# A minibinder against a ricin-domain protein from Streptomycetaceae

The target was a RICIN domain-containing protein from Streptomycetaceae, or possibly one domain of it. Its binding site comprised an exposed strand, the neighbouring surface and the C-terminal end of the chain.

Target sequence: MSRAPPRPPPEPLRRAPRALRAGPGAPGTCGEAEDRETSTGLPFLTPCTGSEDQVWIVRADRSGGVQLIGAGNSACLEAAGTAGTAVAQQVCDGSARQSWQLVDLTGGESALRHRSSGLLLAAEGTGKVDEILQLRAASCTSDPACRPAAAFRL

Starting binder, 64 residues: MLTARELIDELLRRASRYSDSTIRRWVREWLERNPDRDPDDPLEPRRNAEGELEIRIRIPRRAR

Structure prediction before any mutation:
Amino acid sequence: MSRAPPRPPPEPLRRAPRALRAGPGAPGTCGEAEDRETSTGLPFLTPCTGSEDQVWIVRADRSGGVQLIGAGNSACLEAAGTAGTAVAQQVCDGSARQSWQLVDLTGGESALRHRSSGLLLAAEGTGKVDEILQLRAASCTSDPACRPAAAFRL
Amino acid sequence: MLTARELIDELLRRASRYSDSTIRRWVREWLERNPDRDPDDPLEPRRNAEGELEIRIRIPRRAR
Repeated sequence: MSRAPPRPPPEPLRRAPRALRAGPGAPGTCGEAEDRETSTGLPFLTPCTGSEDQVWIVRADRSGGVQLIGAGNSACLEAAGTAGTAVAQQVCDGSARQSWQLVDLTGGESALRHRSSGLLLAAEGTGKVDEILQLRAASCTSDPACRPAAAFRL
Repeated sequence: MLTARELIDELLRRASRYSDSTIRRWVREWLERNPDRDPDDPLEPRRNAEGELEIRIRIPRRAR
């Protein structure tokens, strides 16, 4: 079991990210790991600030996918596999729930597919600050109202 | 020319066959050929204590 800095003990997602930083007029948003003082593991969108809590580590798993590990809390992104459900951060265990695939979209954008469900990592609404991340249908990337919630430039 | 996704997948797929210096060189060369990428977005390979290749990224979104 492992997770990324800030060098806490290897615990389930009880490590909190740094406080949310929302800024008016920020041009982009970044996925941020949850508050280190909780074990919920509910990552969310914040303005991009360069914080370690906005850095994700990509590591190959043994199934042909990748794990997505919060650099700030060492926890793996995990999803239950049902559309509309929030994703979480959990102790890395190599399970199918923690296995993702980066995929190319048109226009030089990317998305993250949850391999066991085929659903996409996406914000709960249209990709605005403070939206939590959840699983959404793969058709989100072809729907202009949804695509901003799932697509990003890698 | 590879996309960032293709580069990450190739590095991870072949991590055990490449030296750290080769991996860093490939990433640097790719970045030089892709100047439109935000220089503040990390694309940084490193190995963890277990010897596994890890690649640090940010997932930036553009405001609508």

The binder laid its second strand alongside target V55 to R59, set its first helix against target L102 to D104, and ran its third strand past target F152 and R153. Every structure and binding effect here was computed, not measured. Each mutant was compared with the template, meaning the best design up to that point.

## The binder's second and third strands

Under R56->V, predicted affinity for the target went down. The arginine, on strand 2, had formed a salt bridge with target E52 and rested against target V55, whereas valine only grazed target V55 and W56. Binder R46 picked up target I57, but binder T3 left target D104 and binder I57 left target L154. A short, neutral side chain was probably a poor replacement for one that could reach an acid.

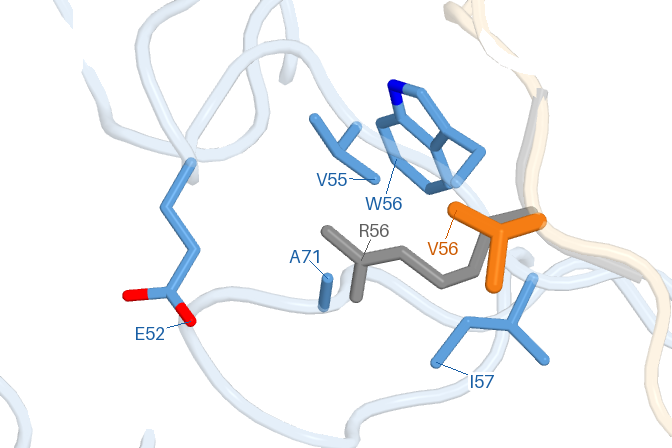
R56->V near target E52, V55 and W56, with the old side chain in gray, the new one in orange and target residues in blue. Throughout, dashed lines are the polar contacts of just the one model drawn; only those that persist from model to model count as bonds in the text.

Carrying I59->Q, the binder was expected to attach less firmly. On strand 3, the isoleucine had lain against the rings of target W56 and F152. Glutamine instead met target L20, R21, A22 and C30 in a shifted pose, and binder R61 lost its backbone hydrogen bond to target T29. The aromatic patch seemed ill suited to a polar amide.

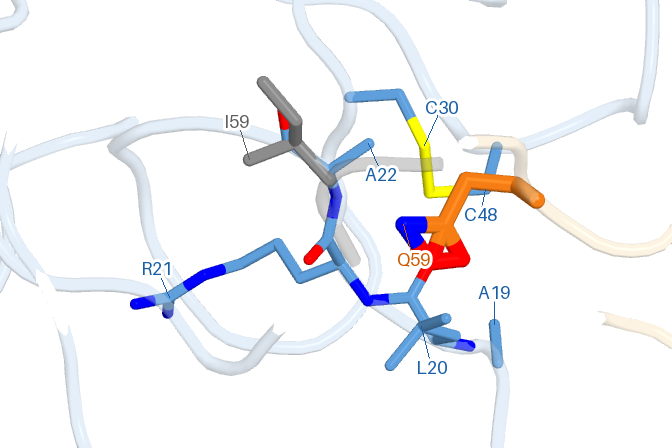
I59->Q near target L20, R21, A22 and C30, with the old binder laid onto the new pose.

## The binder's loops

With R37->F, computed affinity fell. This loop arginine had hydrogen-bonded to the backbone of target L154. Phenylalanine packed against the same residue but had no polar group to offer, and binder T3 also stopped packing against target D104. The ring apparently did not make up for the hydrogen bond.

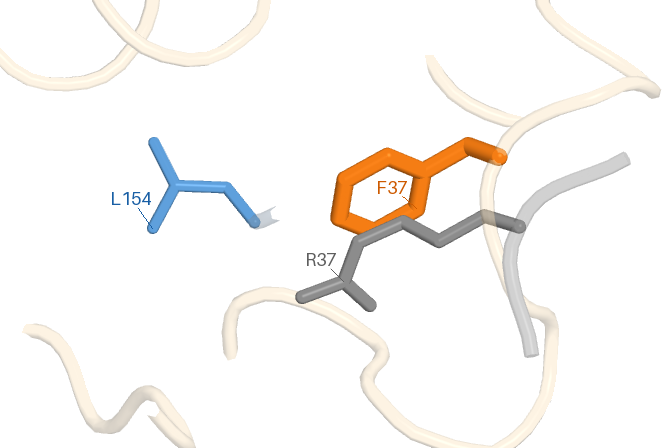
R37->F beside target L154.

The A63->P mutant was essentially unchanged in predicted binding. Neither residue made lasting contact with the target from this position at the binder's tail, so stiffening the backbone presumably had little to affect. The starting design remained the template.

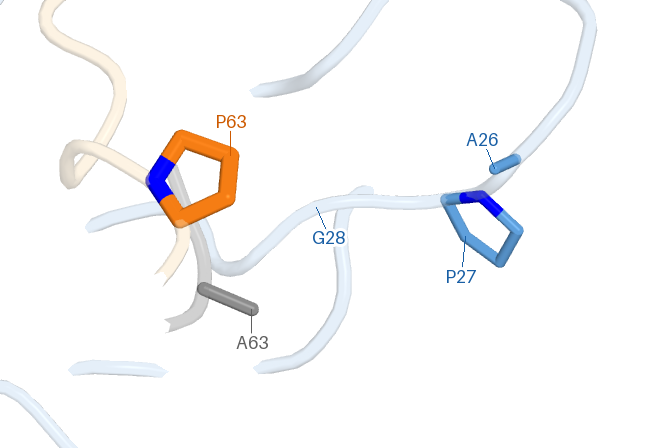
A63->P near target A26, P27 and G28.

## Strand 2 and the first helix

I55->A was predicted to bind far more loosely. Binder I55 had paired its backbone with target V58, and the mutant could not be placed on the target with confidence. Alanine can make the same backbone bond, so the contacts alone did not explain this. The isoleucine may have held the strand in shape, through its β-branching or by packing within the binder.

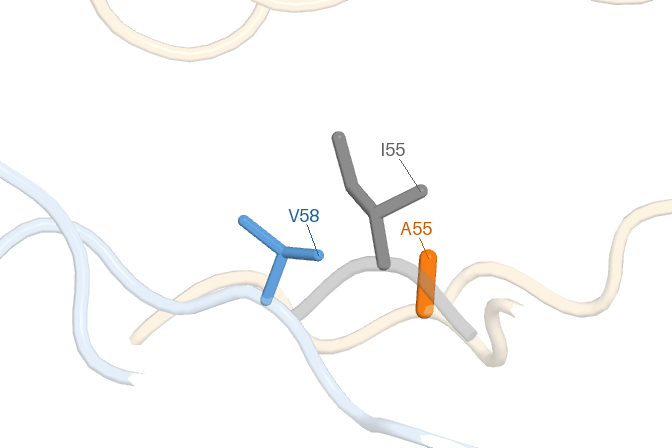
I55->A beside target V58, with the mutant laid onto the template's pose.

For R5->H, the computed verdict was weaker binding. From helix 1, the arginine had lain across target L102, V103 and D104, forming a salt bridge with the aspartate. Histidine kept the packing and hydrogen-bonded to both D104 and the L102 backbone, but the salt bridge went, as did binder T3's hold on D104. A mostly neutral ring probably served this acid less well than a full positive charge.

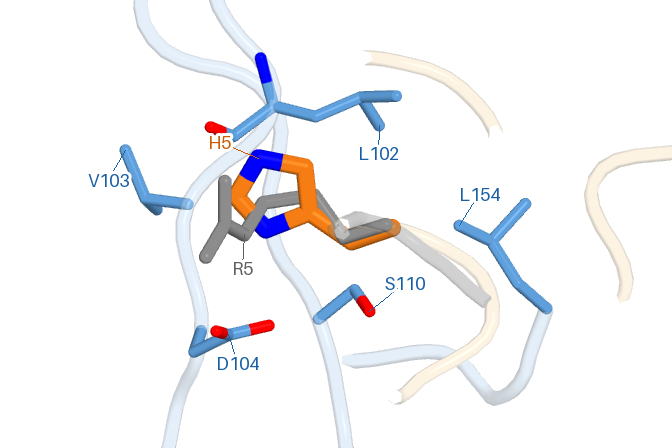
R5->H against target L102, V103 and D104.

Under E54->D, predicted affinity went up. The glutamate, on strand 2, had packed against target I57 and R59 and formed a salt bridge with the latter. Aspartate kept the bridge and the I57 contact while giving up the packing on R59. The contacts offered no obvious reason for the gain, although a shorter acid may have had less flexibility to lose on pairing. This mutant became the template.

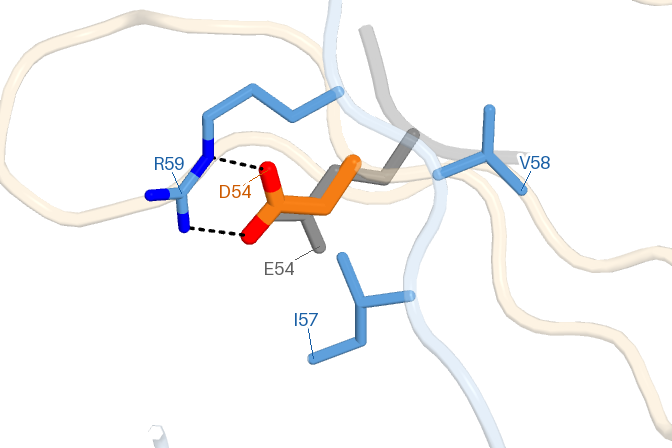
E54->D beside target I57, V58 and R59.

## The second helix

Carrying E32->P, the binder was modelled as attaching less firmly. Neither side chain had a persistent contact with the target, yet the pose moved. Proline lacks the backbone NH that a helix normally uses, so it may have distorted helix 2 and disturbed the interface indirectly.

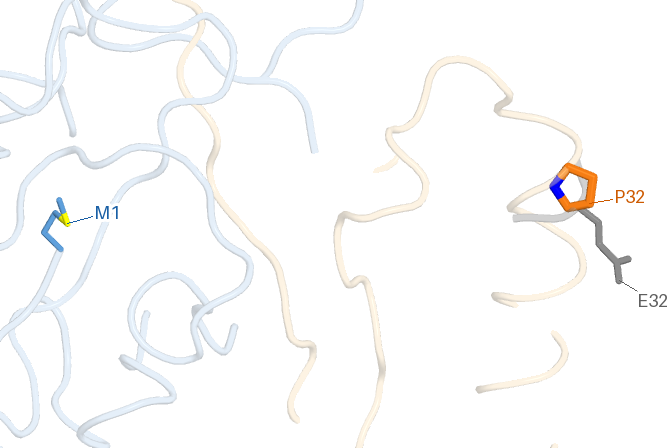
E32->P, with target M1 drawn.

With R28->F, computed affinity stayed about where it was. The pose shifted here too, but neither arginine nor phenylalanine engaged the target steadily from this part of helix 2. The ring evidently found no useful partner, and the substitution was not kept.

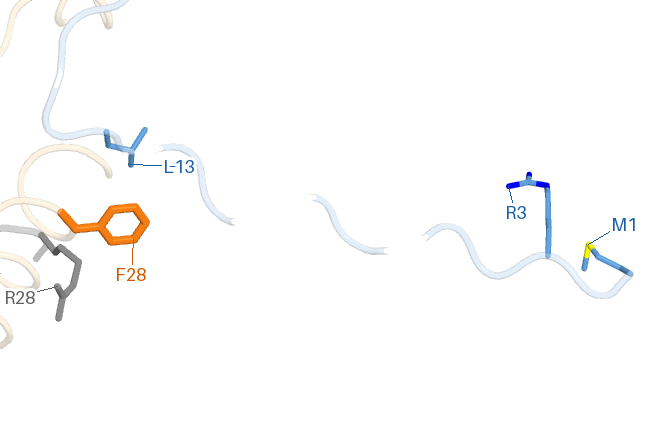
R28->F, with target M1, R3 and L13 drawn.

## Along the target's exposed strand

The D54->V mutant was severely impaired in predicted binding. The template's aspartate had touched target I57 and formed a salt bridge with target R59; with valine, no reliable pose emerged. Valine generally suits a strand, so the missing charge was the likelier cause, especially as both acids at this position had supported the complex.

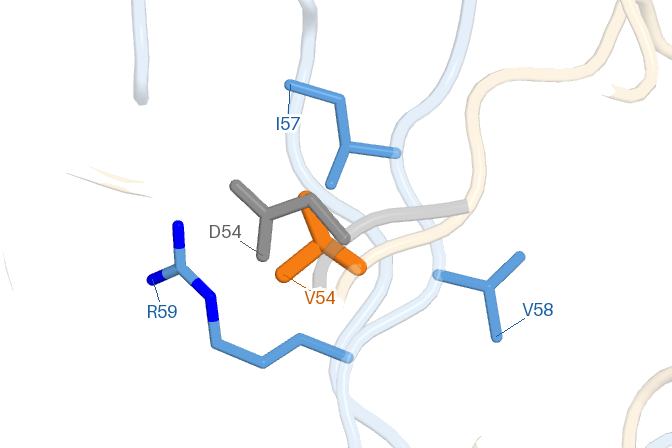
D54->V near target I57, V58 and R59, with the mutant laid onto the template's pose.

I59->E was also expected to bind far more loosely. In this template the isoleucine sat among target W56, L112 and F152, and glutamate left the binding mode uncertain. Burying a carboxylate among nonpolar groups costs more than burying an amide, which would explain why this penalty was larger than the one seen with glutamine.

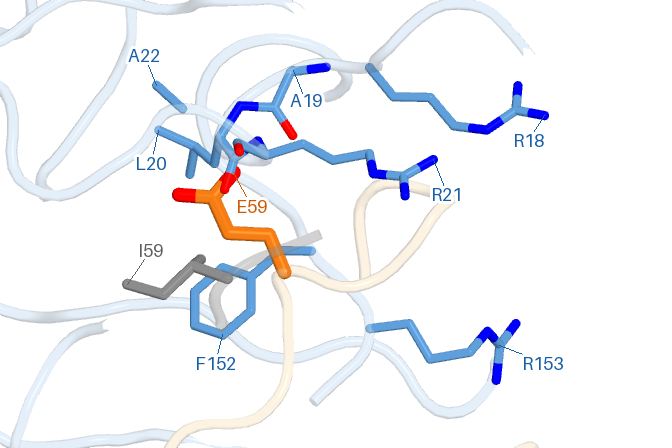
I59->E near target R18 to A22, F152 and R153, with the mutant laid onto the template's pose.

## The periphery of the interface

For E32->N, the prediction was roughly steady binding. The pose shifted, but asparagine, like glutamate, made no lasting target contact. Since the charge could be removed without evident cost, the earlier loss at this position probably came from proline's effect on the helix.

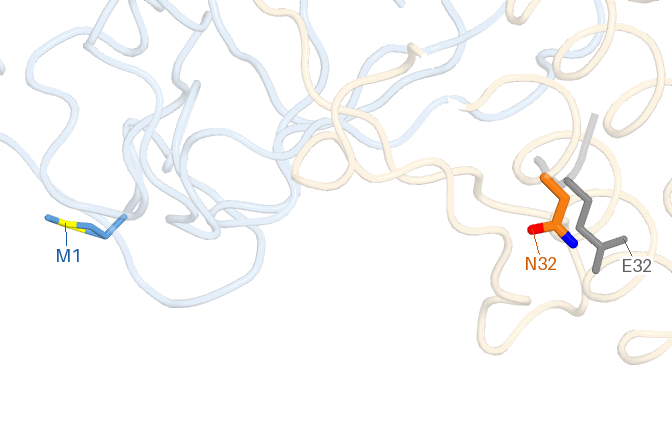
E32->N, with target M1 drawn.

Under D40->N, predicted affinity held about level. This loop aspartate had only brushed target L13, and asparagine had no regular partner in the altered pose. The charge seemed to matter little here. The template still carried E54->D alone.

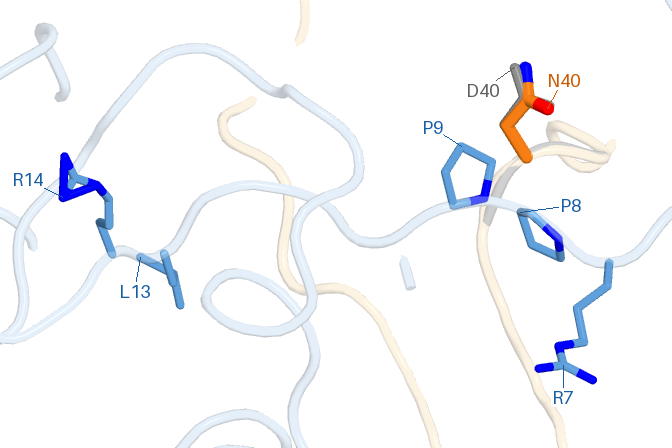
D40->N near target R7, P8, P9, L13 and R14.

## Helix 1 and the strand pairing

Carrying R5->H, now on the D54 background, the binder was again expected to attach less firmly. Histidine once more kept the packing on target L102 to D104 and replaced the salt bridge with hydrogen bonds. Binder T3 lost its hydrogen bond to target D104, and binder I8 came off target L154. The repeat strengthened the case for a positive charge opposite D104.

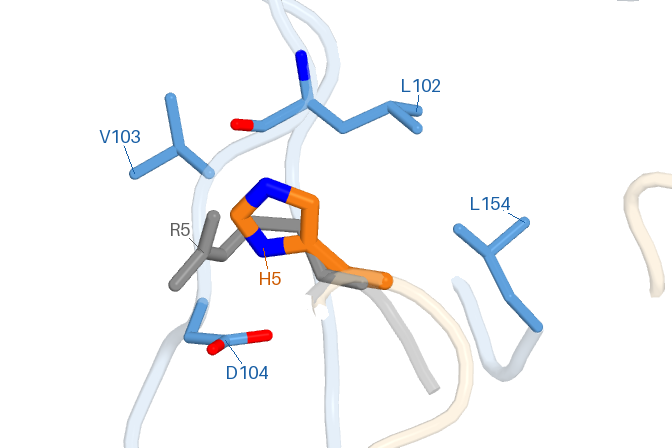
R5->H near target L102, V103, D104 and L154.

With I55->Y, computed affinity fell sharply. No trustworthy complex was obtained, so the backbone pairing with target V58 could not be assessed. Both a smaller and a larger side chain had now done badly, suggesting that the strand depended on isoleucine's particular size and shape.

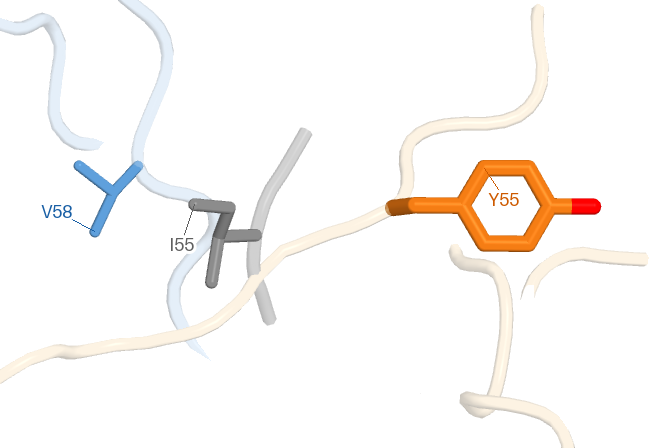
I55->Y beside target V58, with the mutant laid onto the template's pose.

The A4->V mutant was improved in predicted binding. Both residues packed against target L154 from helix 1, but with valine the pose shifted. Binder R58 gained a hydrogen bond to the backbone of target T49, binder I59 reached target L154, and binder P60 packed against target R153, while binder I8 left L154. The extra bulk may have reseated the binder in a way that helped strand 3. This became the template, with V4 and D54.

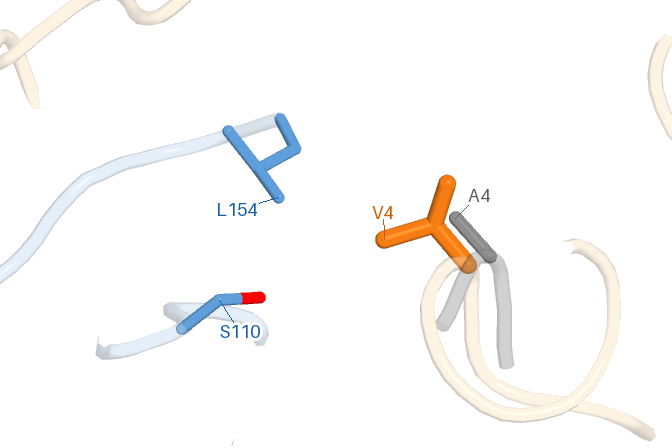
A4->V beside target S110 and L154.

## Around the target's C-terminus

P60->V was predicted to bind more tightly. The proline, on strand 3, had already made a backbone hydrogen bond with target R153 and packed against R153 and L154. Valine kept the R153 interactions and dropped the L154 contact, while binder I8 gained a contact with target V58. The benefit plausibly came from valine's better fit to strand geometry, along with that added packing. It joined V4 and D54 in the template.

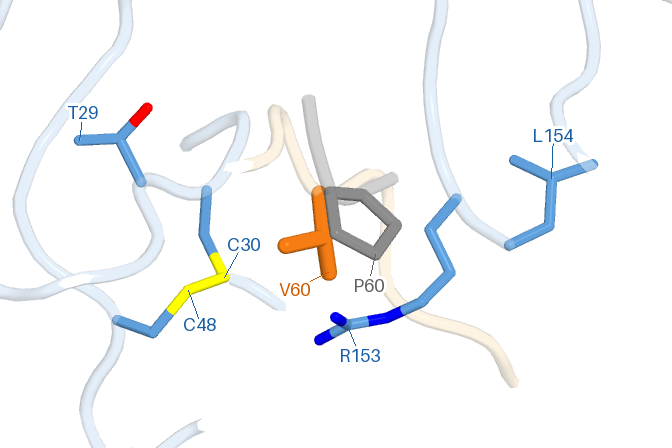
P60->V near target T29, C30, R153 and L154.

For R37->H, the computed verdict was little change. Histidine preserved the arginine's hydrogen bond to the backbone of target L154. Set beside the loss with phenylalanine, this suggested that the position needed a hydrogen-bonding group more than a full charge. The template kept its arginine.

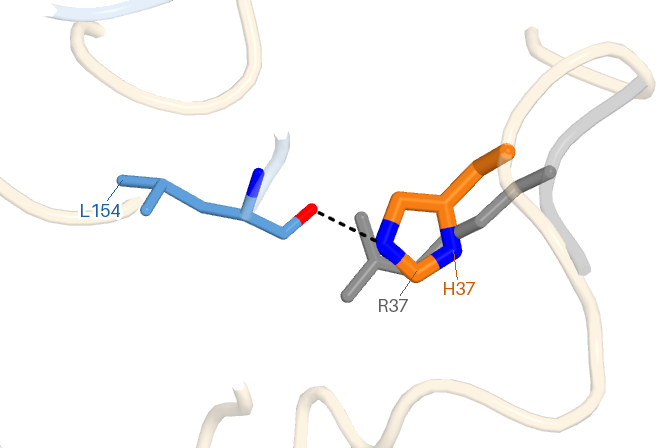
R37->H beside target L154.

Under R58->F, predicted affinity went down steeply. From the loop between strands 2 and 3, the arginine had made only light contacts with target C30, T49, G50, Q54, R153 and L154. Phenylalanine merely grazed target R18 in a displaced pose, and binder I8 lost target V58, although binder R62 did escape the like charge of target R153. Such faint contacts hardly accounted for so large a loss; a rigid ring may have fitted badly where a flexible, polar chain had been accommodated.

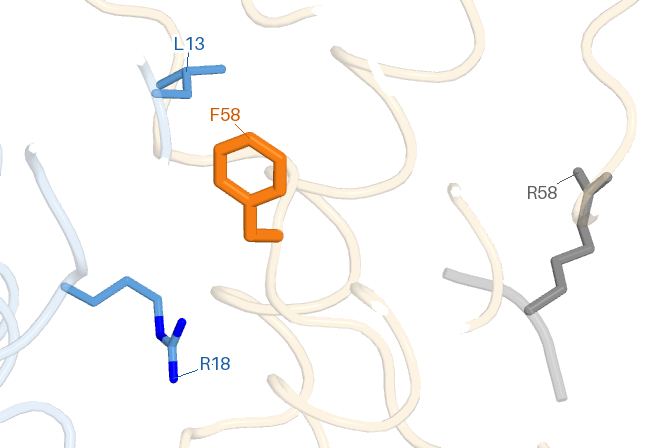
R58->F near target L13 and R18, with the old binder laid onto the new pose.

## The assembled interface

The best design combined A4->V + E54->D + P60->V. Its predicted binding was far better than that of the starting design, and its interface was modelled with confidence.

Final binder: MLTVRELIDELLRRASRYSDSTIRRWVREWLERNPDRDPDDPLEPRRNAEGELDIRIRIVRRAR

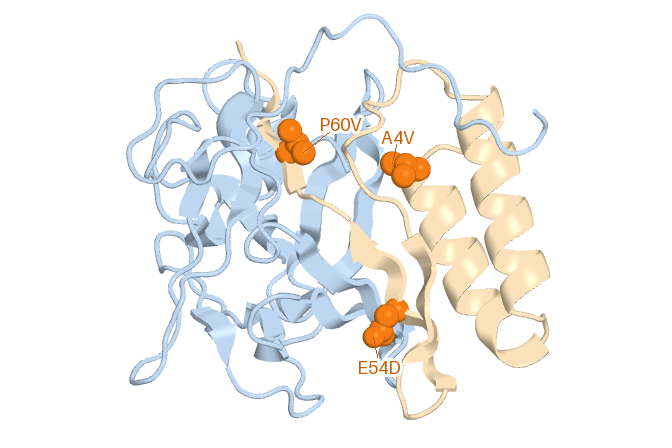
The final complex, with the target in pale blue, the binder in pale orange and the side chains that differ from the start as orange spheres.

## What this target wants from a binder

The predictions favored a binder that pairs backbone to backbone with the target. In the final model, binder I55 and I57 paired with target V58 and W56, while binder I59, V60 and R61 paired with target G31, R153 and T29. The side chains along these strands mattered too. Isoleucine was preferred at binder position 55, a nonpolar residue at 59 to cover target W56, L112 and F152, and valine over proline at 60.

Around that core, the models favored complementary polar groups: an acid at binder position 54, preferably aspartate, facing target R59, and arginines at 5 and 56 facing target D104 and E52. Binder position 37 did best with a side chain able to hydrogen-bond to the backbone of target L154. Valine was preferred to alanine at binder position 4, perhaps for its effect on the pose, since it was not among the final model's contacts.

The changes to avoid, by these predictions, were removing those salt bridges, placing an amide or acid at binder position 59, and swapping I55 for something much smaller or larger. Phenylalanine at binder position 37 or 58 and proline at 32 in helix 2 were also disfavored. The other substitutions at peripheral positions 28, 32, 40 and 63 made little computed difference.